Designing a minibinder against 2-amino-4-hydroxy-6-hydroxymethyldihydropteridine diphosphokinase

This site poses a problem of mixed chemistry: aromatic and aliphatic side chains on the target's helices lie beside charged groups and arginine-bearing loops. A binder must cover the nonpolar surface without stranding polar groups away from water. The target is a folate biosynthesis enzyme from the Terrabacteria group, and the binder has 83 residues.

Target sequence: MLVGLGSNVGDRLAHLREAVDGLRSVLRHIEVSHVYETSPVGVLTQPTFLNAAVRGETTEGPQRLFCWAKSLEFAAGRRPGPRLGPRQLDLDIIAFGDLVVATPRLHIPHAAFAERGFVLAPLADLAPDLVLPGAEATVSTLARQVGHAGIERAYPPESLSAPG

Starting binder: SEEEERKEIVKNGIESFLEYFKESDGLDEEELNLLARSFVKAFRFTGLSRDLYEYMKEYLENNDDEDEELRKLIKSLIKVLQQ

Predicted starting complex, target first:
């Protein structure tokens, strides 16, 4: 499965590390992308984001993983607010193998992934040749088509590892 | 302020959970139980379970006439947290 990570409030890198640590409790064989610094979409006055992605394996169902991801966001101190406003932590399930889920609360693959460079760039680090359900091209092709304006590589994958 | 930061994190988290719960019109009981258990587990994972407990106790003491369904949810979260 593939999970997108984002943070633009507080110690952004620490928030991403906490997310990766939390995902290790439910995923095996974790692979982490580079961390990207990205320009915000929507509310122009908010800080820049750090974005990354995680790949891993699980025996858990998609609903269990969704509830865990949502709960990690809550535990980071997330408040309700503008949909595109500042957030301590975002975790989005991008893909869960070949599953297609479309419920009011959960959409897999993530509904807007193909249009978002800040999602596609870190995904291309992990699964460049993957074609997700409903997509017209590979992740790497979609990343090129959307472009990389306002998306810069900032930290290596090791920056999201727990110290020693 | 580290204590103030922890209290703010807990306050924000519980408020977001409660709002998500209210917007979850149509969630079945199994999905709600899963989310509630995951919520408590996440606060244990981050080391904030005591702060969460104190917040929820104060909420119940100070909001006697609030939504009965919401109060029942908070009581069940306390039970999960104490396990």
């Amino acid at each position: 499965m593939l999970v997108g990570l984002g943070s633009n409030v507080g110690d952004r890198l620490a928030h991403l590390r906490e997310a990766v640590d939390g995902l290790r409790s439910v995923l095996r064989h974790i692979e982490v992308s580079h961390v990207y610094e990205t320009s915000p979409v929507g509310v122009l006055t908010q800080p820049t984001f750090l974005n990354a992605a995680v790949r891993g394996e699980t025996t858990e169902g998609p609903q269990r993983l969704f509830c865990w991801a949502k709960s990690l966001e809550f535990a980071a101190g997330r408040r309700p607010g503008p949909r595109l406003g500042p957030r301590q932590l975002d975790l989005d399930i991008i893909a869960f193998g070949d599953l297609v889920v479309a419920t009011p609360r959960l959409h897999i693959p993530h509904a807007a992934f193909a249009e978002r460079g800040f999602v596609l760039a870190p995904l291309a680090d992990l699964a460049p040749d993957l074609v997700l359900p409903g997509a017209e091209a590979t992740v790497s092709t979609l990343a090129r088509q959307v472009g990389h304006a306002g998306i810069e590589r900032a930290y290596p994958p090791e920056s999201l590892s727990a110290p020693g | 302020s580290e204590e103030e930061e922890r209290k703010e994190i807990v306050k924000n988290g519980i408020e977001s959970f409660l709002e998500y719960f209210k917007e979850s019109d149509g969630l079945d009981e199994e999905e709600l139980n899963l989310l509630a258990r995951s919520f408590v587990k996440a606060f244990r994972f981050t080391g904030l379970s005591r702060d969460l407990y104190e917040y929820m106790k104060e909420y119940l003491e100070n909001n006697d006439d609030e939504d009965e369904e919401l109060r029942k949810l908070i009581k069940s979260l306390i039970k999960v947290l104490q396990q």

All structures and changes in binding here are computed, and none has been checked by experiment. Each variant is made from, and compared with, the working design, meaning the best so far. Target residues are labelled as such; all others are the binder's.

1. What does D25E+F39R do? Loop residue D25 grazes target R105, while F39 in helix 2 rests on target F74 and hydrogen-bonds through its backbone to target S71. Result: The variant is predicted to be strongly deleterious. No reliable binding pose emerges, possibly because arginine brings charge to a nonpolar contact.

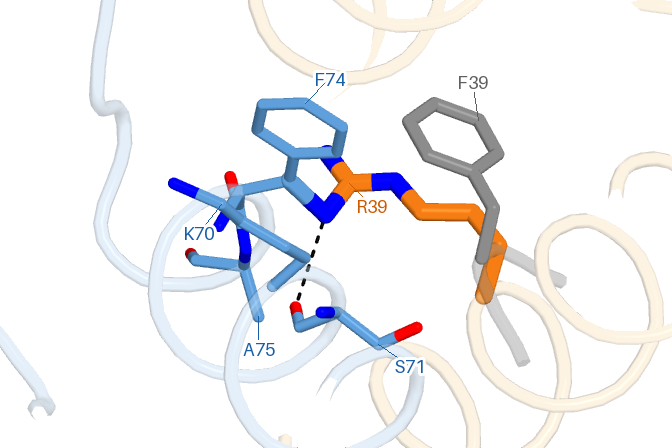
F39R near target K70, S71, F74 and A75, with the old side chain gray, the new one orange and target residues blue. These views use one predicted model apiece and draw its polar contacts as dashes; the text counts only contacts that most of the models share.

2. How does S16E+F39V fare? S16 in helix 1 touches target F74 and hydrogen-bonds to the backbone of target R78 and R79; F39 meets target S71 and F74. Result: The pair is predicted to be strongly deleterious. V39 keeps its contacts. E16 forms a salt bridge with target R78 but loses the backbone bonds, which may matter more.

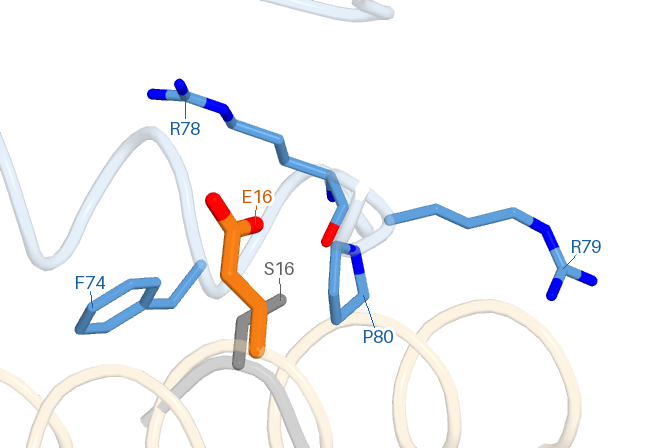
S16E beside target F74, R78, R79 and P80.

3. What follows from G13I+S38W+F45N? G13 in helix 1 skims target F74 and R78. In helix 2, S38 lies against target C67 and W68, and F45 against target D21 and G22. Result: A strongly deleterious effect is predicted. The binder has no dependable placement, perhaps because bulky side chains crowd positions 13 and 38.

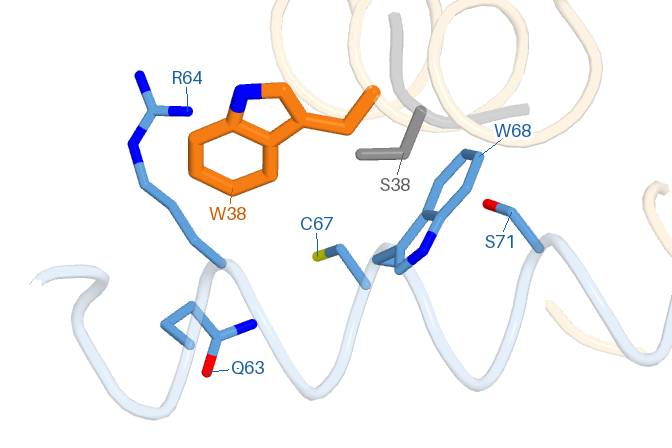
S38W overlaid on the working design's pose, near target C67, W68 and S71.

4. What happens with G26D+L27M in the loop after helix 1? G26 has no lasting contact, and L27 leans on target R105. Result: This is predicted to be beneficial, and the variant becomes the working design. D26 touches target P104 and forms a salt bridge with target R105, which M27 still contacts. Charge pairing is a plausible cause, although neither mutation is tested alone.

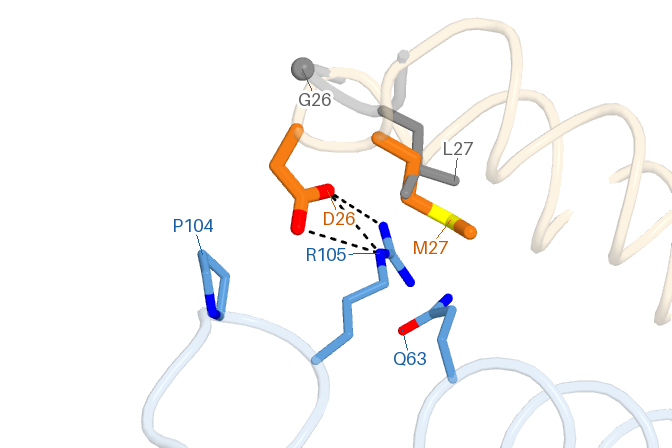
G26D+L27M with target Q63, P104 and R105.

5. What about G13A+E19R in helix 1? G13 lightly touches target F74, G77 and R78, and E19 brushes target P80 and G81. Result: The change is predicted to be strongly deleterious. A13 meets target F74, but F43 loses that ring and R19 finds no stable partner. Even a methyl group may disturb packing here, or the arginine-rich target loop may repel R19.

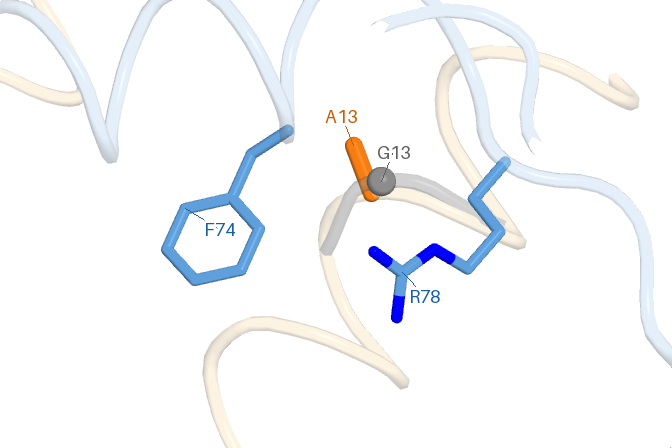
G13A next to target F74 and R78.

6. How does Y20L+E23D compare? In helix 1, Y20 lies against target F66, K70, F74 and R105; its hydrogen bond and one from the E23 backbone both go to target R105. Result: The variant is predicted to be neutral and is not kept. Both bonds disappear, but L20 still covers target F66, K70 and F74, suggesting that nonpolar packing is much of this position's job.

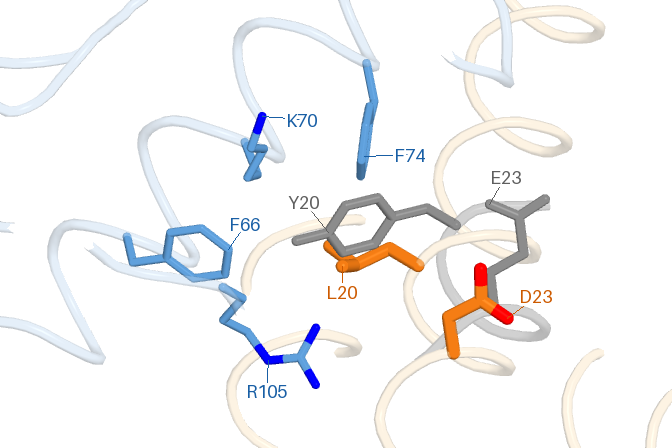
Y20L+E23D among target F66, K70, F74 and R105.

7. What comes of E15D+Y20F+L35E? E15 in helix 1 grazes target P80, Y20 packs around target F74 and bonds to target R105, and L35 in helix 2 covers target C67. Result: Together they are predicted to be strongly deleterious. No convincing complex forms. Since position 20 has tolerated leucine, the charge placed against target C67 is a likelier culprit.

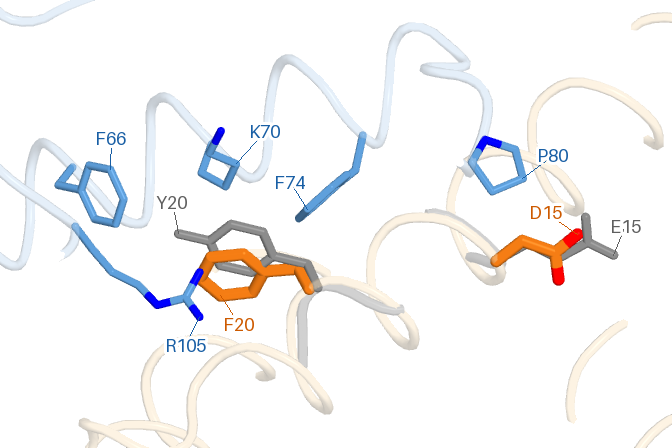
Y20F+E15D overlaid on the working design's pose, near target F66, K70, F74, P80 and R105.

8. What is the effect of I9L+N12D? These helix 1 residues both touch target G77, and N12 also reaches target R79. Result: The pair is predicted to be deleterious. L9 only brushes target A76, and D12 loses target R79 despite their opposite charges. A looser fit along the target loop may be responsible.

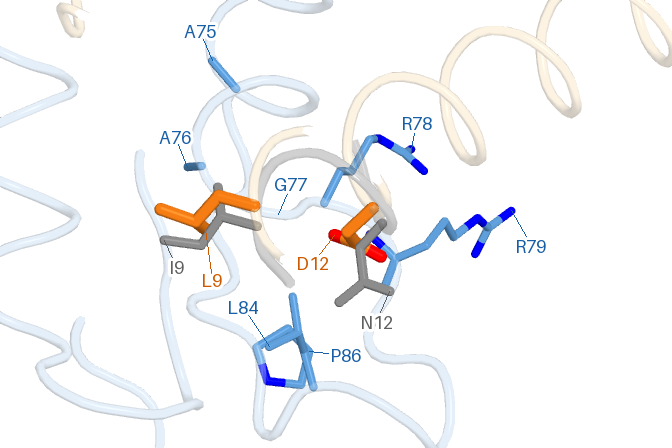
N12D+I9L near target A76, G77, R78 and R79.

9. Where does S24Q+F39L+K41I lead? Loop residue S24 hydrogen-bonds to target R105, F39 meets target S71 and F74, and K41 in helix 2 lies on target W68. Result: A neutral effect is predicted, so the working design stays. Each replacement preserves its predecessor's contacts, suggesting that position 39 does not require a ring.

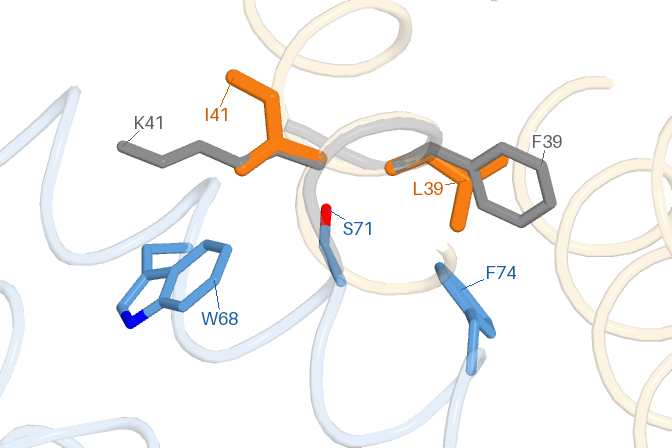
F39L+K41I against target W68, S71 and F74.

10. How does S24Q+M27F+L35R perform? S24 and M27 contact target R105, and L35 covers target C67. Result: This combination is predicted to be strongly deleterious. Its pose cannot be assigned with confidence. S24Q was tolerated before, so suspicion falls on the rigid F27 or on again putting charge at position 35.

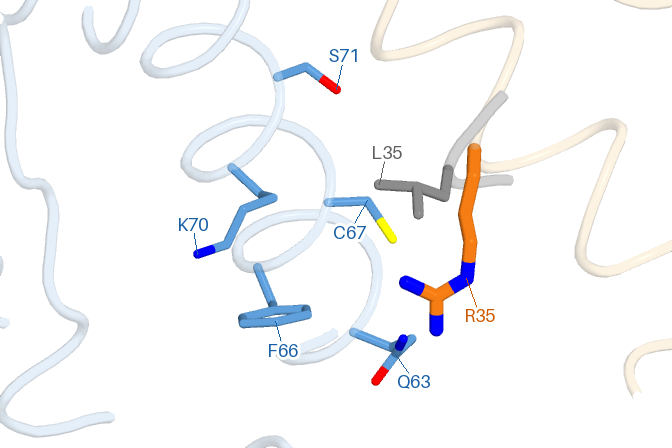
L35R overlaid on the working design's pose, near target F66, C67 and K70.

11. What does I9R+E30A+F39T bring? I9 touches target G77, E30 in helix 2 has no steady partner, and F39 meets target S71 and F74. Result: The variant is predicted to be beneficial and becomes the working design. R9 forms a salt bridge with target E18, hydrogen-bonds to the backbone of target A75 and touches target A76. T39 adds a side-chain hydrogen bond to target S71 while retaining target F74, and A30 stays clear of the interface. Either set of new polar contacts could explain the gain.

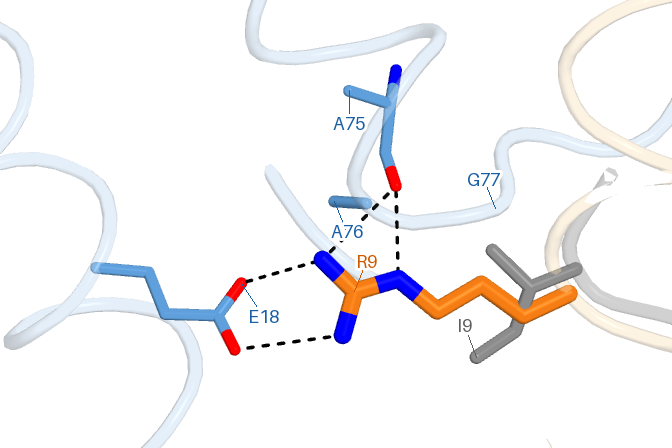
I9R with target E18, A75, A76 and G77.

12. What happens with F43Q+F45W+L48Y? F43 in helix 2 covers target F74 and A75, F45 spans target D21, G22, S25 and W68, and L48 in helix 3 grazes target A75. Result: The set is predicted to be strongly deleterious. Q43 loses target F74, W45 shifts toward target E18 and L72, and Y48 makes no lasting contact. Disrupted aromatic packing is a likely cost.

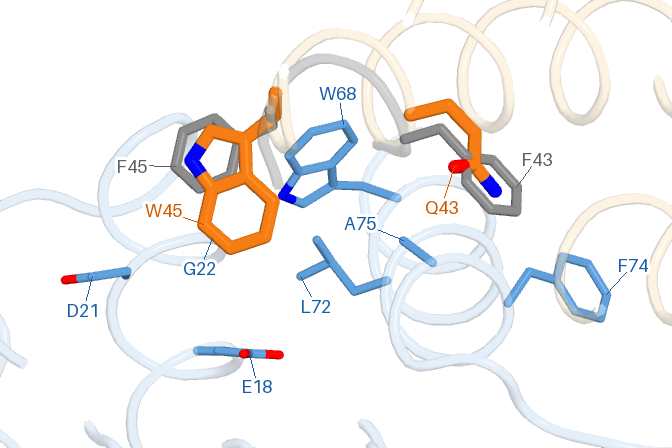
F45W+F43Q near target E18, D21, G22, W68, L72, F74 and A75.

13. How about R9M+E31D? R9 bonds to target E18 and A75, while E31 in helix 2 skims target Q63 and C67. Result: These mutations are predicted to be deleterious. D31 now rests on target Q63, but M9 keeps only target A76. Methionine offers length without charge or hydrogen-bond donors, which probably explains the loss.

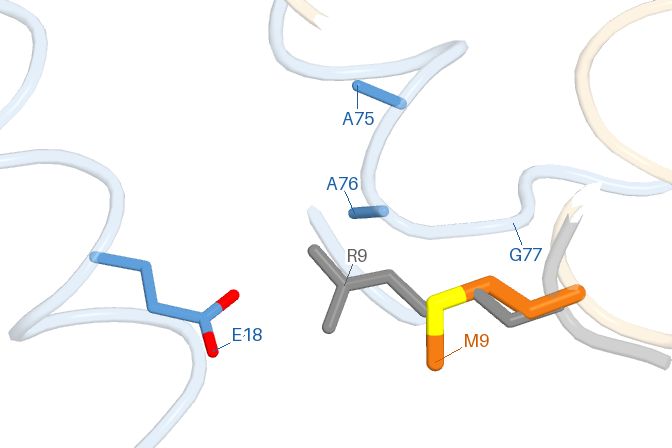
R9M with target E18, A75, A76 and G77.

14. What does Y20L+F43E+F45I do? Y20 contacts target K70, F74 and R105, F43 covers target F74 and A75, and F45 spans target D21, G22, S25 and W68. Result: The prediction is strongly deleterious. No trustworthy pose remains. Y20L appeared in a neutral variant, so losing the phenylalanines seems the likelier cause.

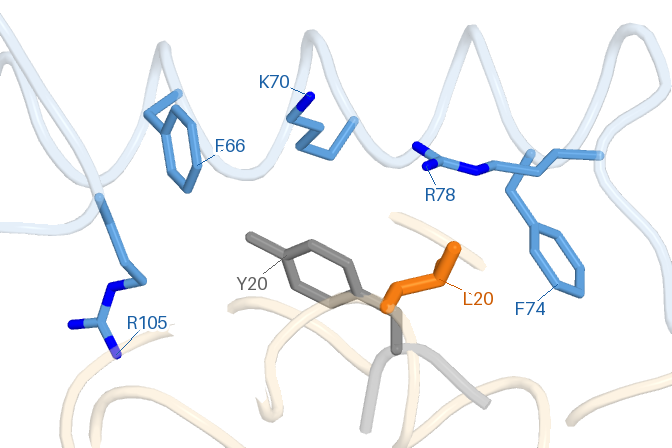
Y20L near target F66, K70, F74 and R105.

15. How does R9Q+F43I turn out? R9 bonds to target E18 and A75, and F43 lies on target F74 and A75. Result: The pair is predicted to be strongly deleterious. Q9 retains the backbone bond but not the salt bridge, and I43, though nonpolar, misses target F74. Both losses may contribute.

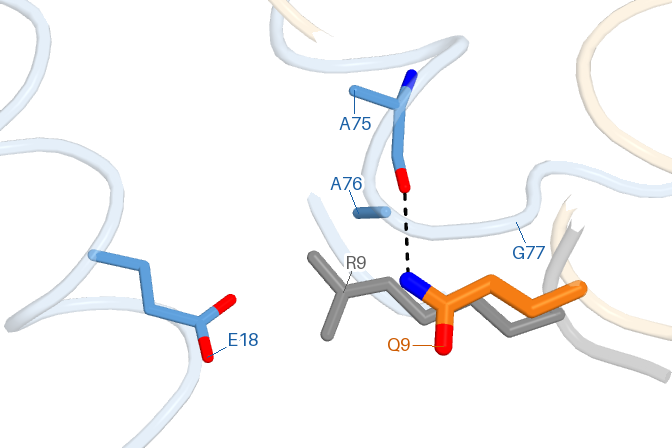
R9Q with target E18, A75, A76 and G77.

16. What changes with K41Y+T46M in helix 2? K41 now only brushes target W68, and T46 grazes target E18 and A75. Result: The variant is predicted to be neutral and is set aside. Y41 remains marginal, while M46 settles against target E18, L72 and A75. The contacts do not explain why this extra packing brings no gain.

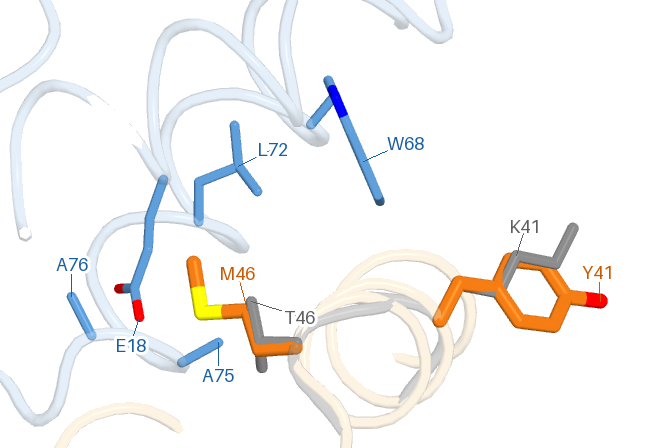
T46M+K41Y near target E18, W68, L72 and A75.

17. What is the outcome of Y20F+T39N? Both residues touch target F74; Y20 hydrogen-bonds to target R105, and T39 to target S71. Result: A deleterious effect is predicted. F20 still packs but loses its hydrogen bond, and N39 keeps only the backbone bond to target S71. Because Y20L also lacked the hydroxyl, position 39 is the more probable source.

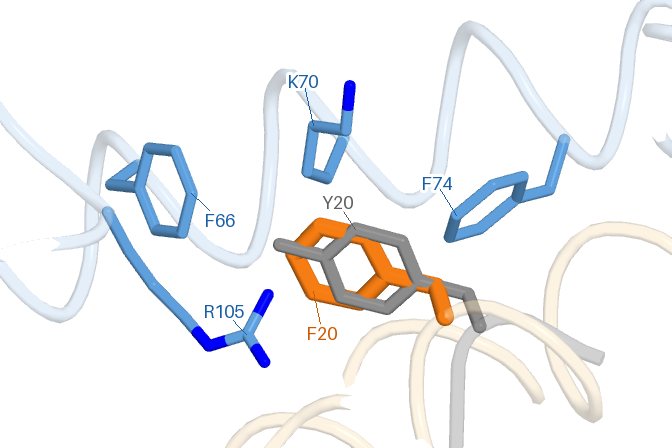
Y20F among target F66, K70, F74 and R105.

18. How does S16L+A42S fare? S16 touches target F74, R78 and P80, and A42 in helix 2 sits against target W68, S71 and L72. Result: The variant is predicted to be strongly deleterious. L16 additionally reaches target R79 and S42 bonds to the backbone of target S71, but E19 loses the target loop and T39 its backbone bond. The larger side chains may push their neighbors out of place.

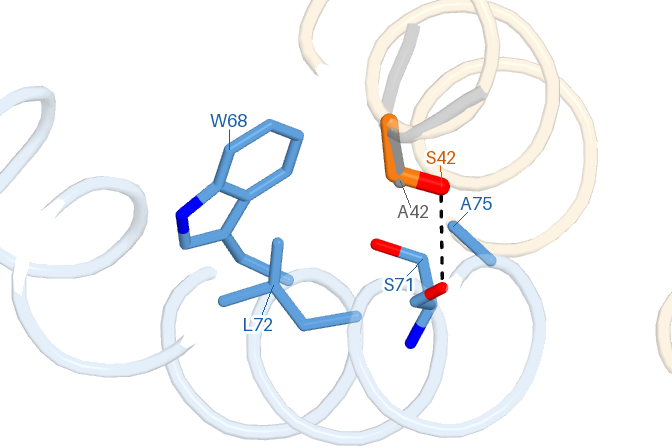
A42S against target W68, S71, L72 and A75.

The best design overall is variant 11, carrying I9R+G26D+L27M+E30A+F39T. It is predicted to bind far better than the starting design, and its interface is modelled with confidence.

Final binder: SEEEERKERVKNGIESFLEYFKESDDMDEAELNLLARSTVKAFRFTGLSRDLYEYMKEYLENNDDEDEELRKLIKSLIKVLQQ

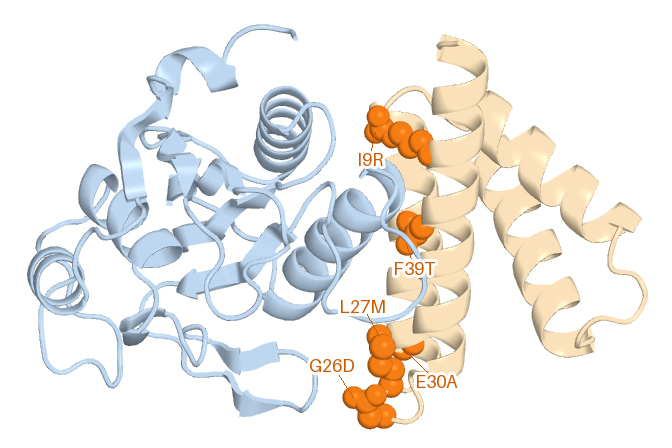
The final complex, with the target pale blue, the binder pale orange and side chains that differ from the start as orange spheres.

What does this target want from a binder? Since mutations come in groups, the lessons for single positions are inferences. The predictions favor a nonpolar center: F17, Y20 and F43 around target F74, L34 and L35 over target C67, and F45 spanning target G22 and W68. Leucine appears acceptable at position 20. Position 39 is best served by threonine, which both touches target F74 and hydrogen-bonds to target S71.

At the edges, the predictions favor complementary charges, with R9 facing target E18 and D26 facing target R105. They argue against enlarging G13, S16, S38 or A42, placing charge at position 35 or 39, and replacing F43 or F45. An added contact is not expected to help if it displaces those around it.